# Fitting a nanobody to an arginine-rich face of RelE

Arginine poses a mixed problem for a binder: its tip is charged and costly to pull out of water, while its stem offers nonpolar surface. On this face of the addiction module toxin RelE, from Gammaproteobacteria, several arginines lie among aromatic and aliphatic side chains, mostly on strands. All structures and binding effects described here were computed, not measured.

Target sequence: MRVISKKPIREFWERHPEGRPVLEEWFRKVSRLAAVSFPELRQVFRSADYVDGYTLFDVGGNKYRIATVIHYDRQRLYVREVMTHAEYDRNAWRRK

Starting nanobody: QVQLQESGGGLVQAGGSLRLSCAASGSGLNIADMGWYRQAPGKQRELVAVIDDEGTKYADSVKGRFTISRDNAKNTVYLQMDSLRPEDTAVYYCNALLRENLLRDYWGQGTQVTVSS

Numbering is sequential along each chain, not by an antibody scheme. RelE residues are marked "target", and all others belong to the nanobody.

In the starting model, D33 of CDR1 and D105 of CDR3 formed salt bridges with target R74, while D52 of CDR2 paired with target R76. Framework Y37 hydrogen-bonded to target D73 and R74, and the CDR3 leucines L97, L102 and L103 supplied nonpolar contact. Each candidate was built from the best design so far and compared with it.

## D33E and L102Y

Changing D to E at position 33 and L to Y at position 102 reduced predicted binding. D33 had engaged target R74 and Y78, while L102 lay against target V69 and Y78. Both replacements were longer and may have fitted poorly, but no reliable pose emerged to show this.

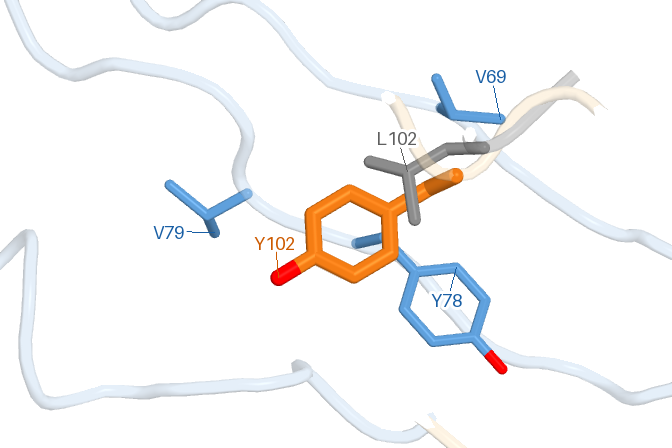
L102Y near target V69, Y78 and V79, with the old side chain gray, the new one orange and target residues blue. In every panel, a dashed line is a polar contact in that particular model; some don't hold up in repeat predictions, and the text doesn't count them.

## R99P and L103I

With R to P at position 99 and L to I at position 103, the nanobody was predicted to bind more weakly. R99 had no consistent partner, whereas L103 covered target G53, Y54 and V69. The new pose was uncertain; proline's rigidity or isoleucine's branching could have disturbed CDR3.

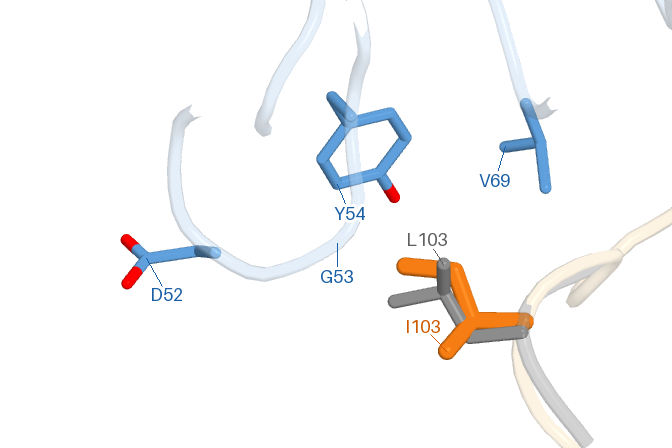
L103I beside target D52, G53, Y54 and V69.

## G55S and R99F

Substituting G to S at position 55 and R to F at position 99 improved predicted binding. In CDR2, glycine had only grazed target R76, but the serine hydroxyl hydrogen-bonded to target R2 and R76. F99 settled against target I4, replacing an idle positive charge with nonpolar contact.

D33 also gained a salt bridge to target R76, and D52 one to target R2, although E54 and L102 lost backbone hydrogen bonds. Either substitution could have driven the gain, and both were carried forward.

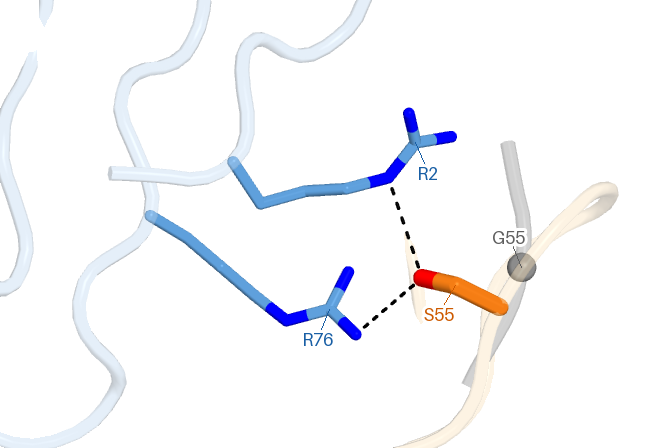
G55S with target R2 and R76.

## E54D and L102V

E to D at position 54, with L to V at position 102, was predicted to destabilize the complex greatly. E54 had paired with target R2, and L102 had spanned target V69, Y78 and R80. Shorter side chains might have fallen short of these partners, though the model was too uncertain to tell.

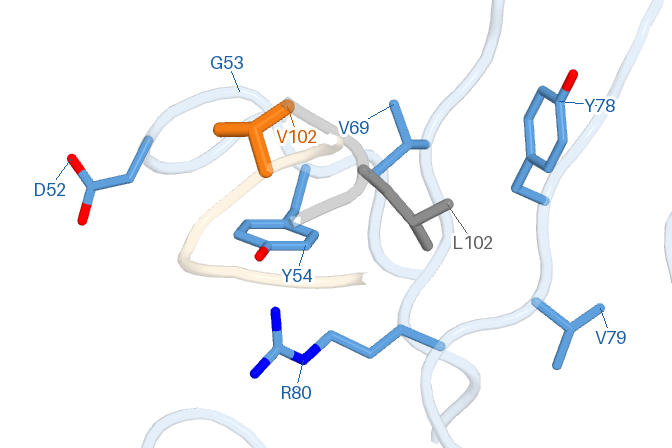
L102V among target residues including V69, Y78 and R80.

## N95E and L102Q

The candidate with N to E at position 95 and L to Q at position 102 was inferior by the score. E95 turned a CDR3 hydrogen bond with target R74 into a salt bridge. Q102 left the leucine's site for target G53, Y54 and the backbone of target D52. The pose shifted, and D33 and Y37 lost their bonds to target R74, so the new salt bridge came at the expense of established contacts.

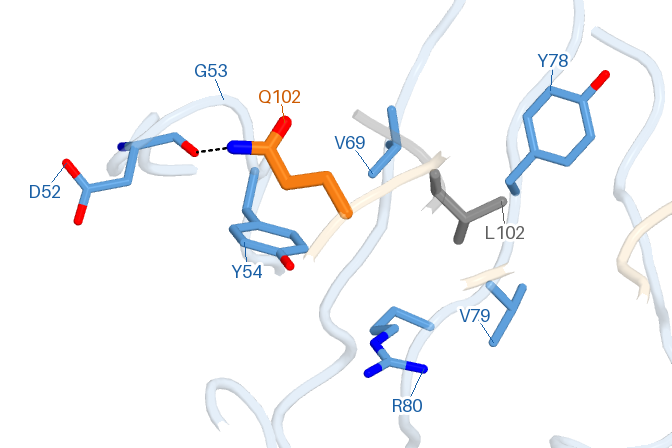
L102Q with target residues including D52, G53, Y54, V69 and Y78.

## E54D and T56N

Predicted binding was essentially unchanged by E to D at position 54 and T to N at position 56. D54 kept the salt bridge to target R2, while N56 gave up a marginal contact with target R76. Some other contacts lapsed, including the S55 hydrogen bond to target R76. The pair was not kept, but its tolerance of aspartate cast suspicion on valine in the fourth candidate.

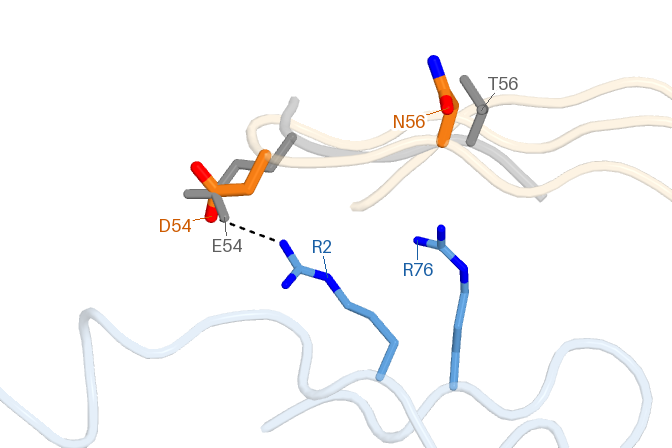
E54D and T56N near target R2 and R76.

## D52E and E100Q

D to E at position 52 and E to Q at position 100 were predicted to impair binding severely. D52 had bridged target R2 and R76 while touching target I4; E100, in CDR3, had no regular partner. Extra length or lost negative charge could have mattered, but without a dependable pose the cause stayed open.

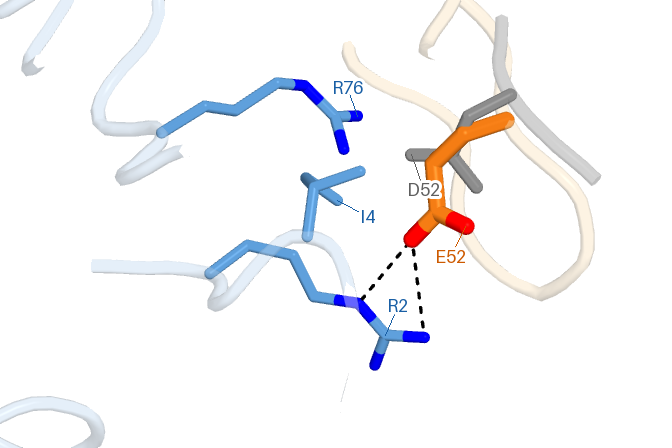
D52E beside target R2, I4 and R76.

## D33Q and L103R

Predicted binding fell with D to Q at position 33 and L to R at position 103. Neutral glutamine could not reproduce the salt bridges to target R74 and R76, and arginine put a charge where leucine had covered target G53, Y54 and V69. Both explanations were inferences, since the nanobody could not be placed reliably.

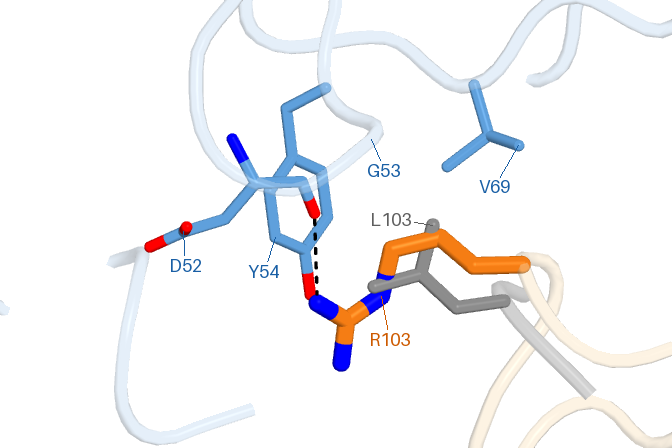
L103R near target D52, G53, Y54 and V69.

## D33Y, L97P, F99K and D105S

Combining D to Y at position 33, L to P at position 97, F to K at position 99 and D to S at position 105 sharply reduced predicted binding. This removed two acids that had paired with target R74, along with the side chains resting on target Y78 and I4 from CDR3. No trustworthy pose remained to separate the effects.

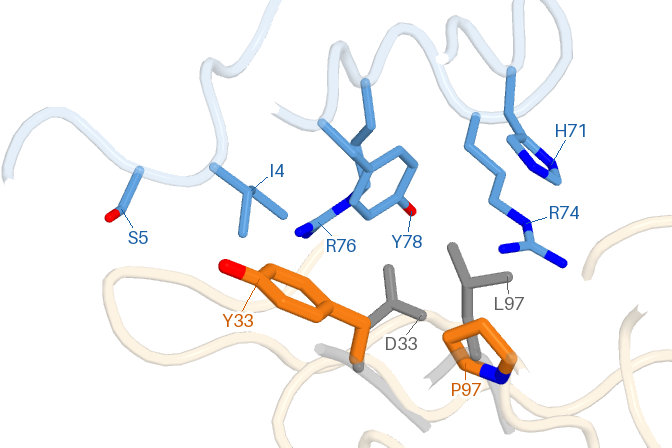
D33Y and L97P laid onto the earlier design's pose, with target residues including R74, R76 and Y78.

## M34F, S55G, L97Q and D105M

With M to F at position 34, S to G at position 55, L to Q at position 97 and D to M at position 105, the nanobody was predicted to bind more tightly. Q97 kept the contact with target Y78 and added a hydrogen bond to target H71. M105 traded a salt bridge for packing against target H71 and R74. In CDR1, F34 only brushed target R74, which methionine had not consistently reached, and G55 surrendered the serine's hydrogen bonds.

With D33 already supplying a countercharge, target R74 may not have needed a second acid. No single substitution could be credited, and all four were carried forward.

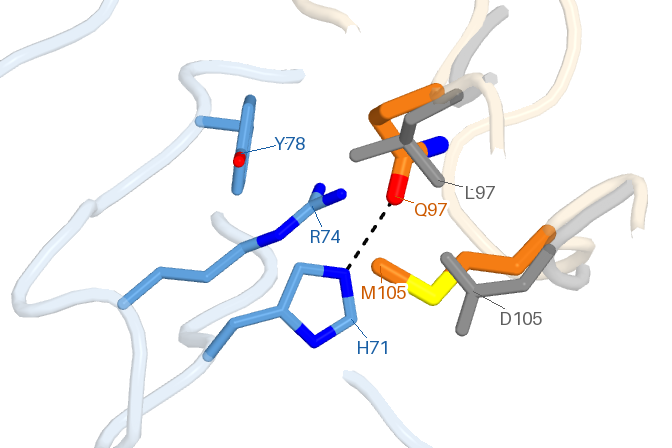
L97Q and D105M with target H71, R74 and Y78.

## G35R and G55S

G to R at position 35, together with G to S at position 55, was predicted to destabilize the complex markedly. Where glycine had left room, R35 hydrogen-bonded to target Y78 but brought positive charge close to target R74 and R76. The salt bridge from D33 to target R74 disappeared, and S55 merely skimmed target R2. Repulsion and crowding were the likely causes.

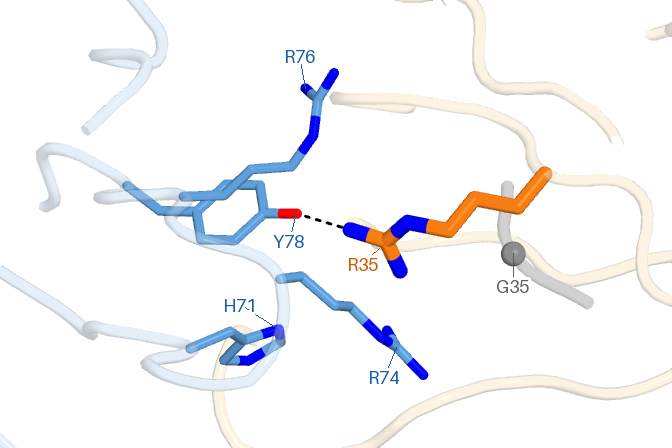
G35R among target H71, R74, R76 and Y78.

## D52N and N95L

Making D to N at position 52 and N to L at position 95 left the candidate far inferior by the score. Its pose was unresolved, but asparagine lacked the charge that had paired with target R2 and R76, and the leucine side chain could not hydrogen-bond to target R74.

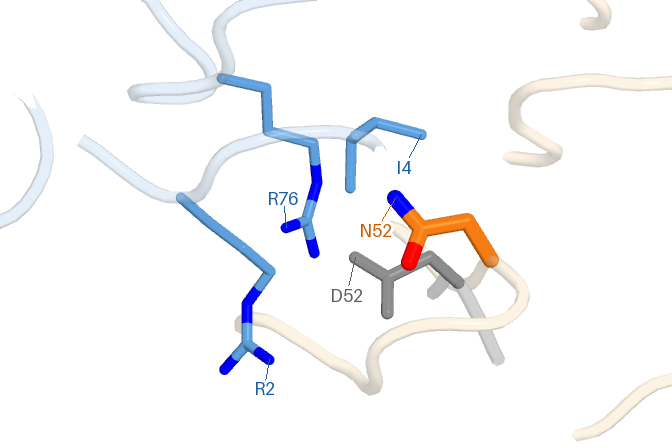
D52N near target R2, I4 and R76.

## K57F, Q97L, L103I and M105E

K to F at position 57, Q to L at position 97, L to I at position 103 and M to E at position 105 greatly reduced predicted binding. The original residues had contacted target R74 and Q75 (K57), target H71 and Y78 (Q97), target G53 and Y54 (L103), and target H71 and R74 (M105). Losing the glutamine's hydrogen bond may have contributed, but no credible pose was available to check.

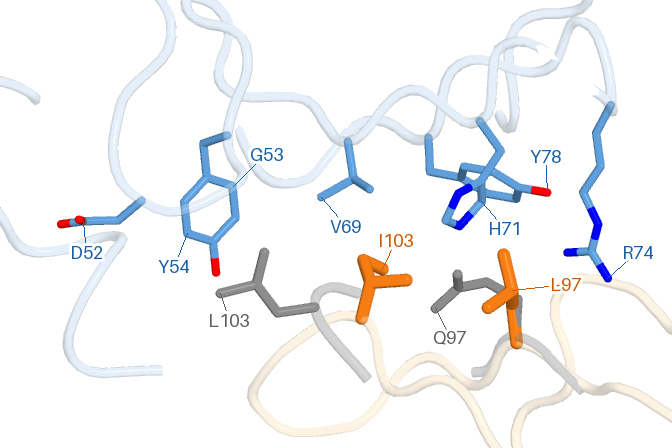
L103I and Q97L laid onto the earlier design's pose, with target residues including G53, Y54, H71 and Y78.

## F34Y, V50F, T56F and N95H

The nanobody was predicted to bind much more weakly with F to Y at position 34, V to F at position 50, T to F at position 56 and N to H at position 95. V50 had nestled against target R74 and R76, whereas F50 reached target R2, I4 and R76. H95 preserved the hydrogen bond to target R74, and Y34 and F56 contributed little contact. Framework Y37 and L47 lost contacts with target D73 and R74, respectively, suggesting that the added bulk disturbed the fit.

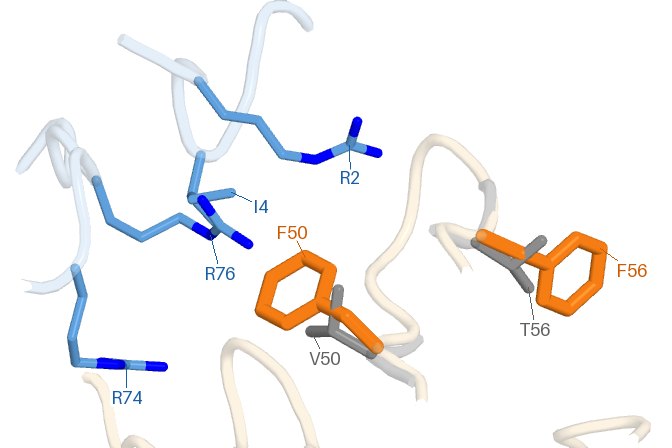
V50F and T56F near target R2, I4, R74 and R76, with the old binder laid onto the new pose.

## F34Y, D52E, T56V and L102I

F to Y at position 34, D to E at position 52, T to V at position 56 and L to I at position 102 were predicted to impair binding heavily. Each replacement kept its predecessor's partners, including the salt bridges from position 52. Elsewhere, A32 lost target Y78, Y37 its hydrogen bond to target R74, and V50 target R76. The substituted residues' own contacts did not explain so large a drop.

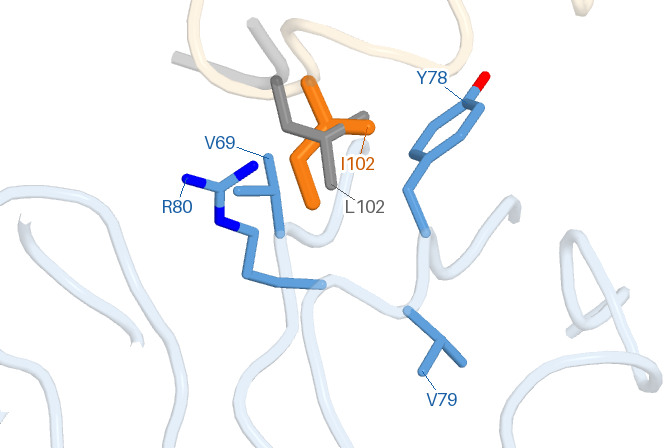
L102I beside target V69, Y78, V79 and R80.

## A32S, V50L, N95L and L103F

Predicted binding was much reduced by A to S at position 32, V to L at position 50, N to L at position 95 and L to F at position 103. Larger side chains replaced those touching target Y78, the target R74 and R76 pair, and target G53 and Y54, while L95 again removed a hydrogen-bonding group. Crowding was plausible, though the pose was too doubtful to confirm it.

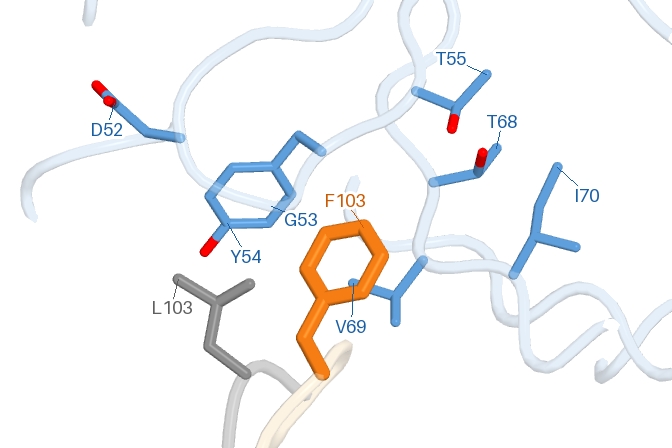
L103F laid onto the earlier design's pose, with target residues including G53, Y54 and V69.

## G55S and M105L

G to S at position 55 and M to L at position 105 were predicted to stabilize the complex. Serine restored a hydrogen bond to target R76, while leucine touched target H71 and R74 more lightly than methionine had. The hydrogen bond was a plausible contributor, although serine's effect was never isolated. Both substitutions were carried forward.

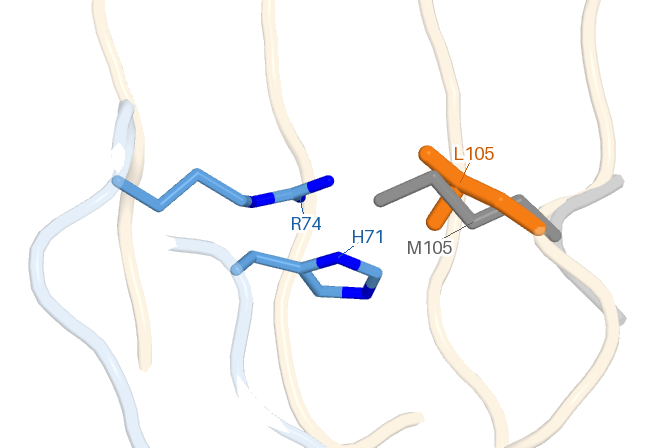
M105L near target H71 and R74.

## S55G, Q97L, F99R and L105D

S to G at position 55, Q to L at position 97, F to R at position 99 and L to D at position 105 sharply reduced predicted binding, leaving no convincing pose. These reversions removed the side chains that had hydrogen-bonded to target R76 and H71 and covered target I4. Only F34 still differed from the start, so it was evidently insufficient alone.

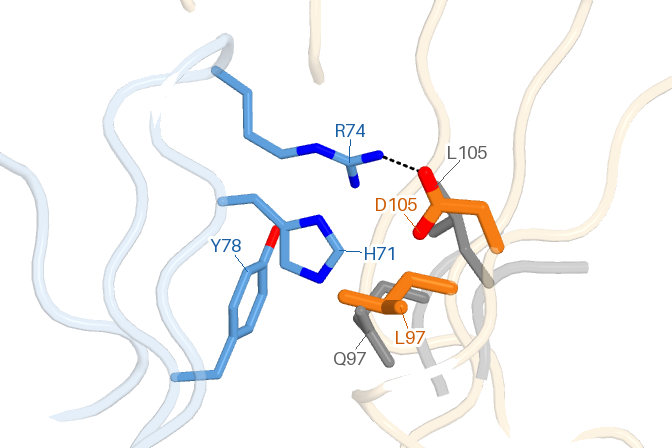
Q97L and L105D with target H71, R74 and Y78.

## The resulting design

The seventeenth candidate was the best overall, carrying F34, S55, Q97, F99 and L105. It was far superior to the start by the score, with a moderately confident predicted interface.

Final sequence: QVQLQESGGGLVQAGGSLRLSCAASGSGLNIADFGWYRQAPGKQRELVAVIDDESTKYADSVKGRFTISRDNAKNTVYLQMDSLRPEDTAVYYCNAQLFENLLRLYWGQGTQVTVSS

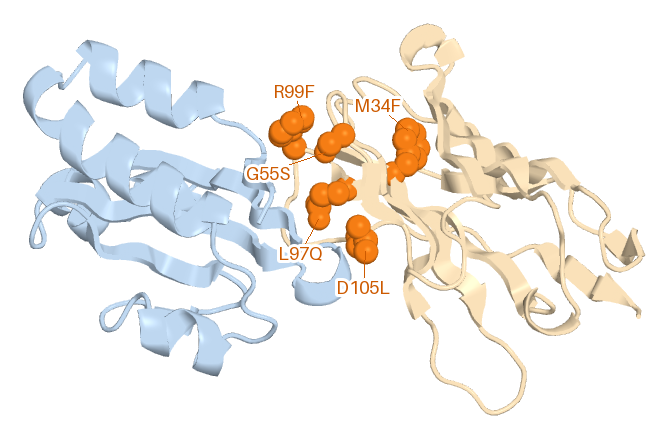
The final complex, with the target pale blue, the nanobody pale orange and side chains that differ from the start as orange spheres.

## What this target wants from a binder

The predictions favored short acids at positions 33 and 52, the first pairing with target R74 and R76 and the second with target R2 and R76. Position 54 accepted either acid opposite target R2. Neutral hydrogen-bonding groups completed the network: Y37 to target D73, S55 to target R76, N95 to target R74 and Q97 to target H71.

The favored nonpolar contacts came from compact A32 and V50, from F99 against target I4, and from leucines at positions 102 and 103 across target V69, Y78, G53 and Y54. Position 105 did well with methionine or leucine.

The models argued against positive charge at position 35, extra bulk at position 50, and replacing D33, D52, N95, L102 or L103, even with close relatives. Since substitutions always came in groups, these preferences remained inferences about individual positions.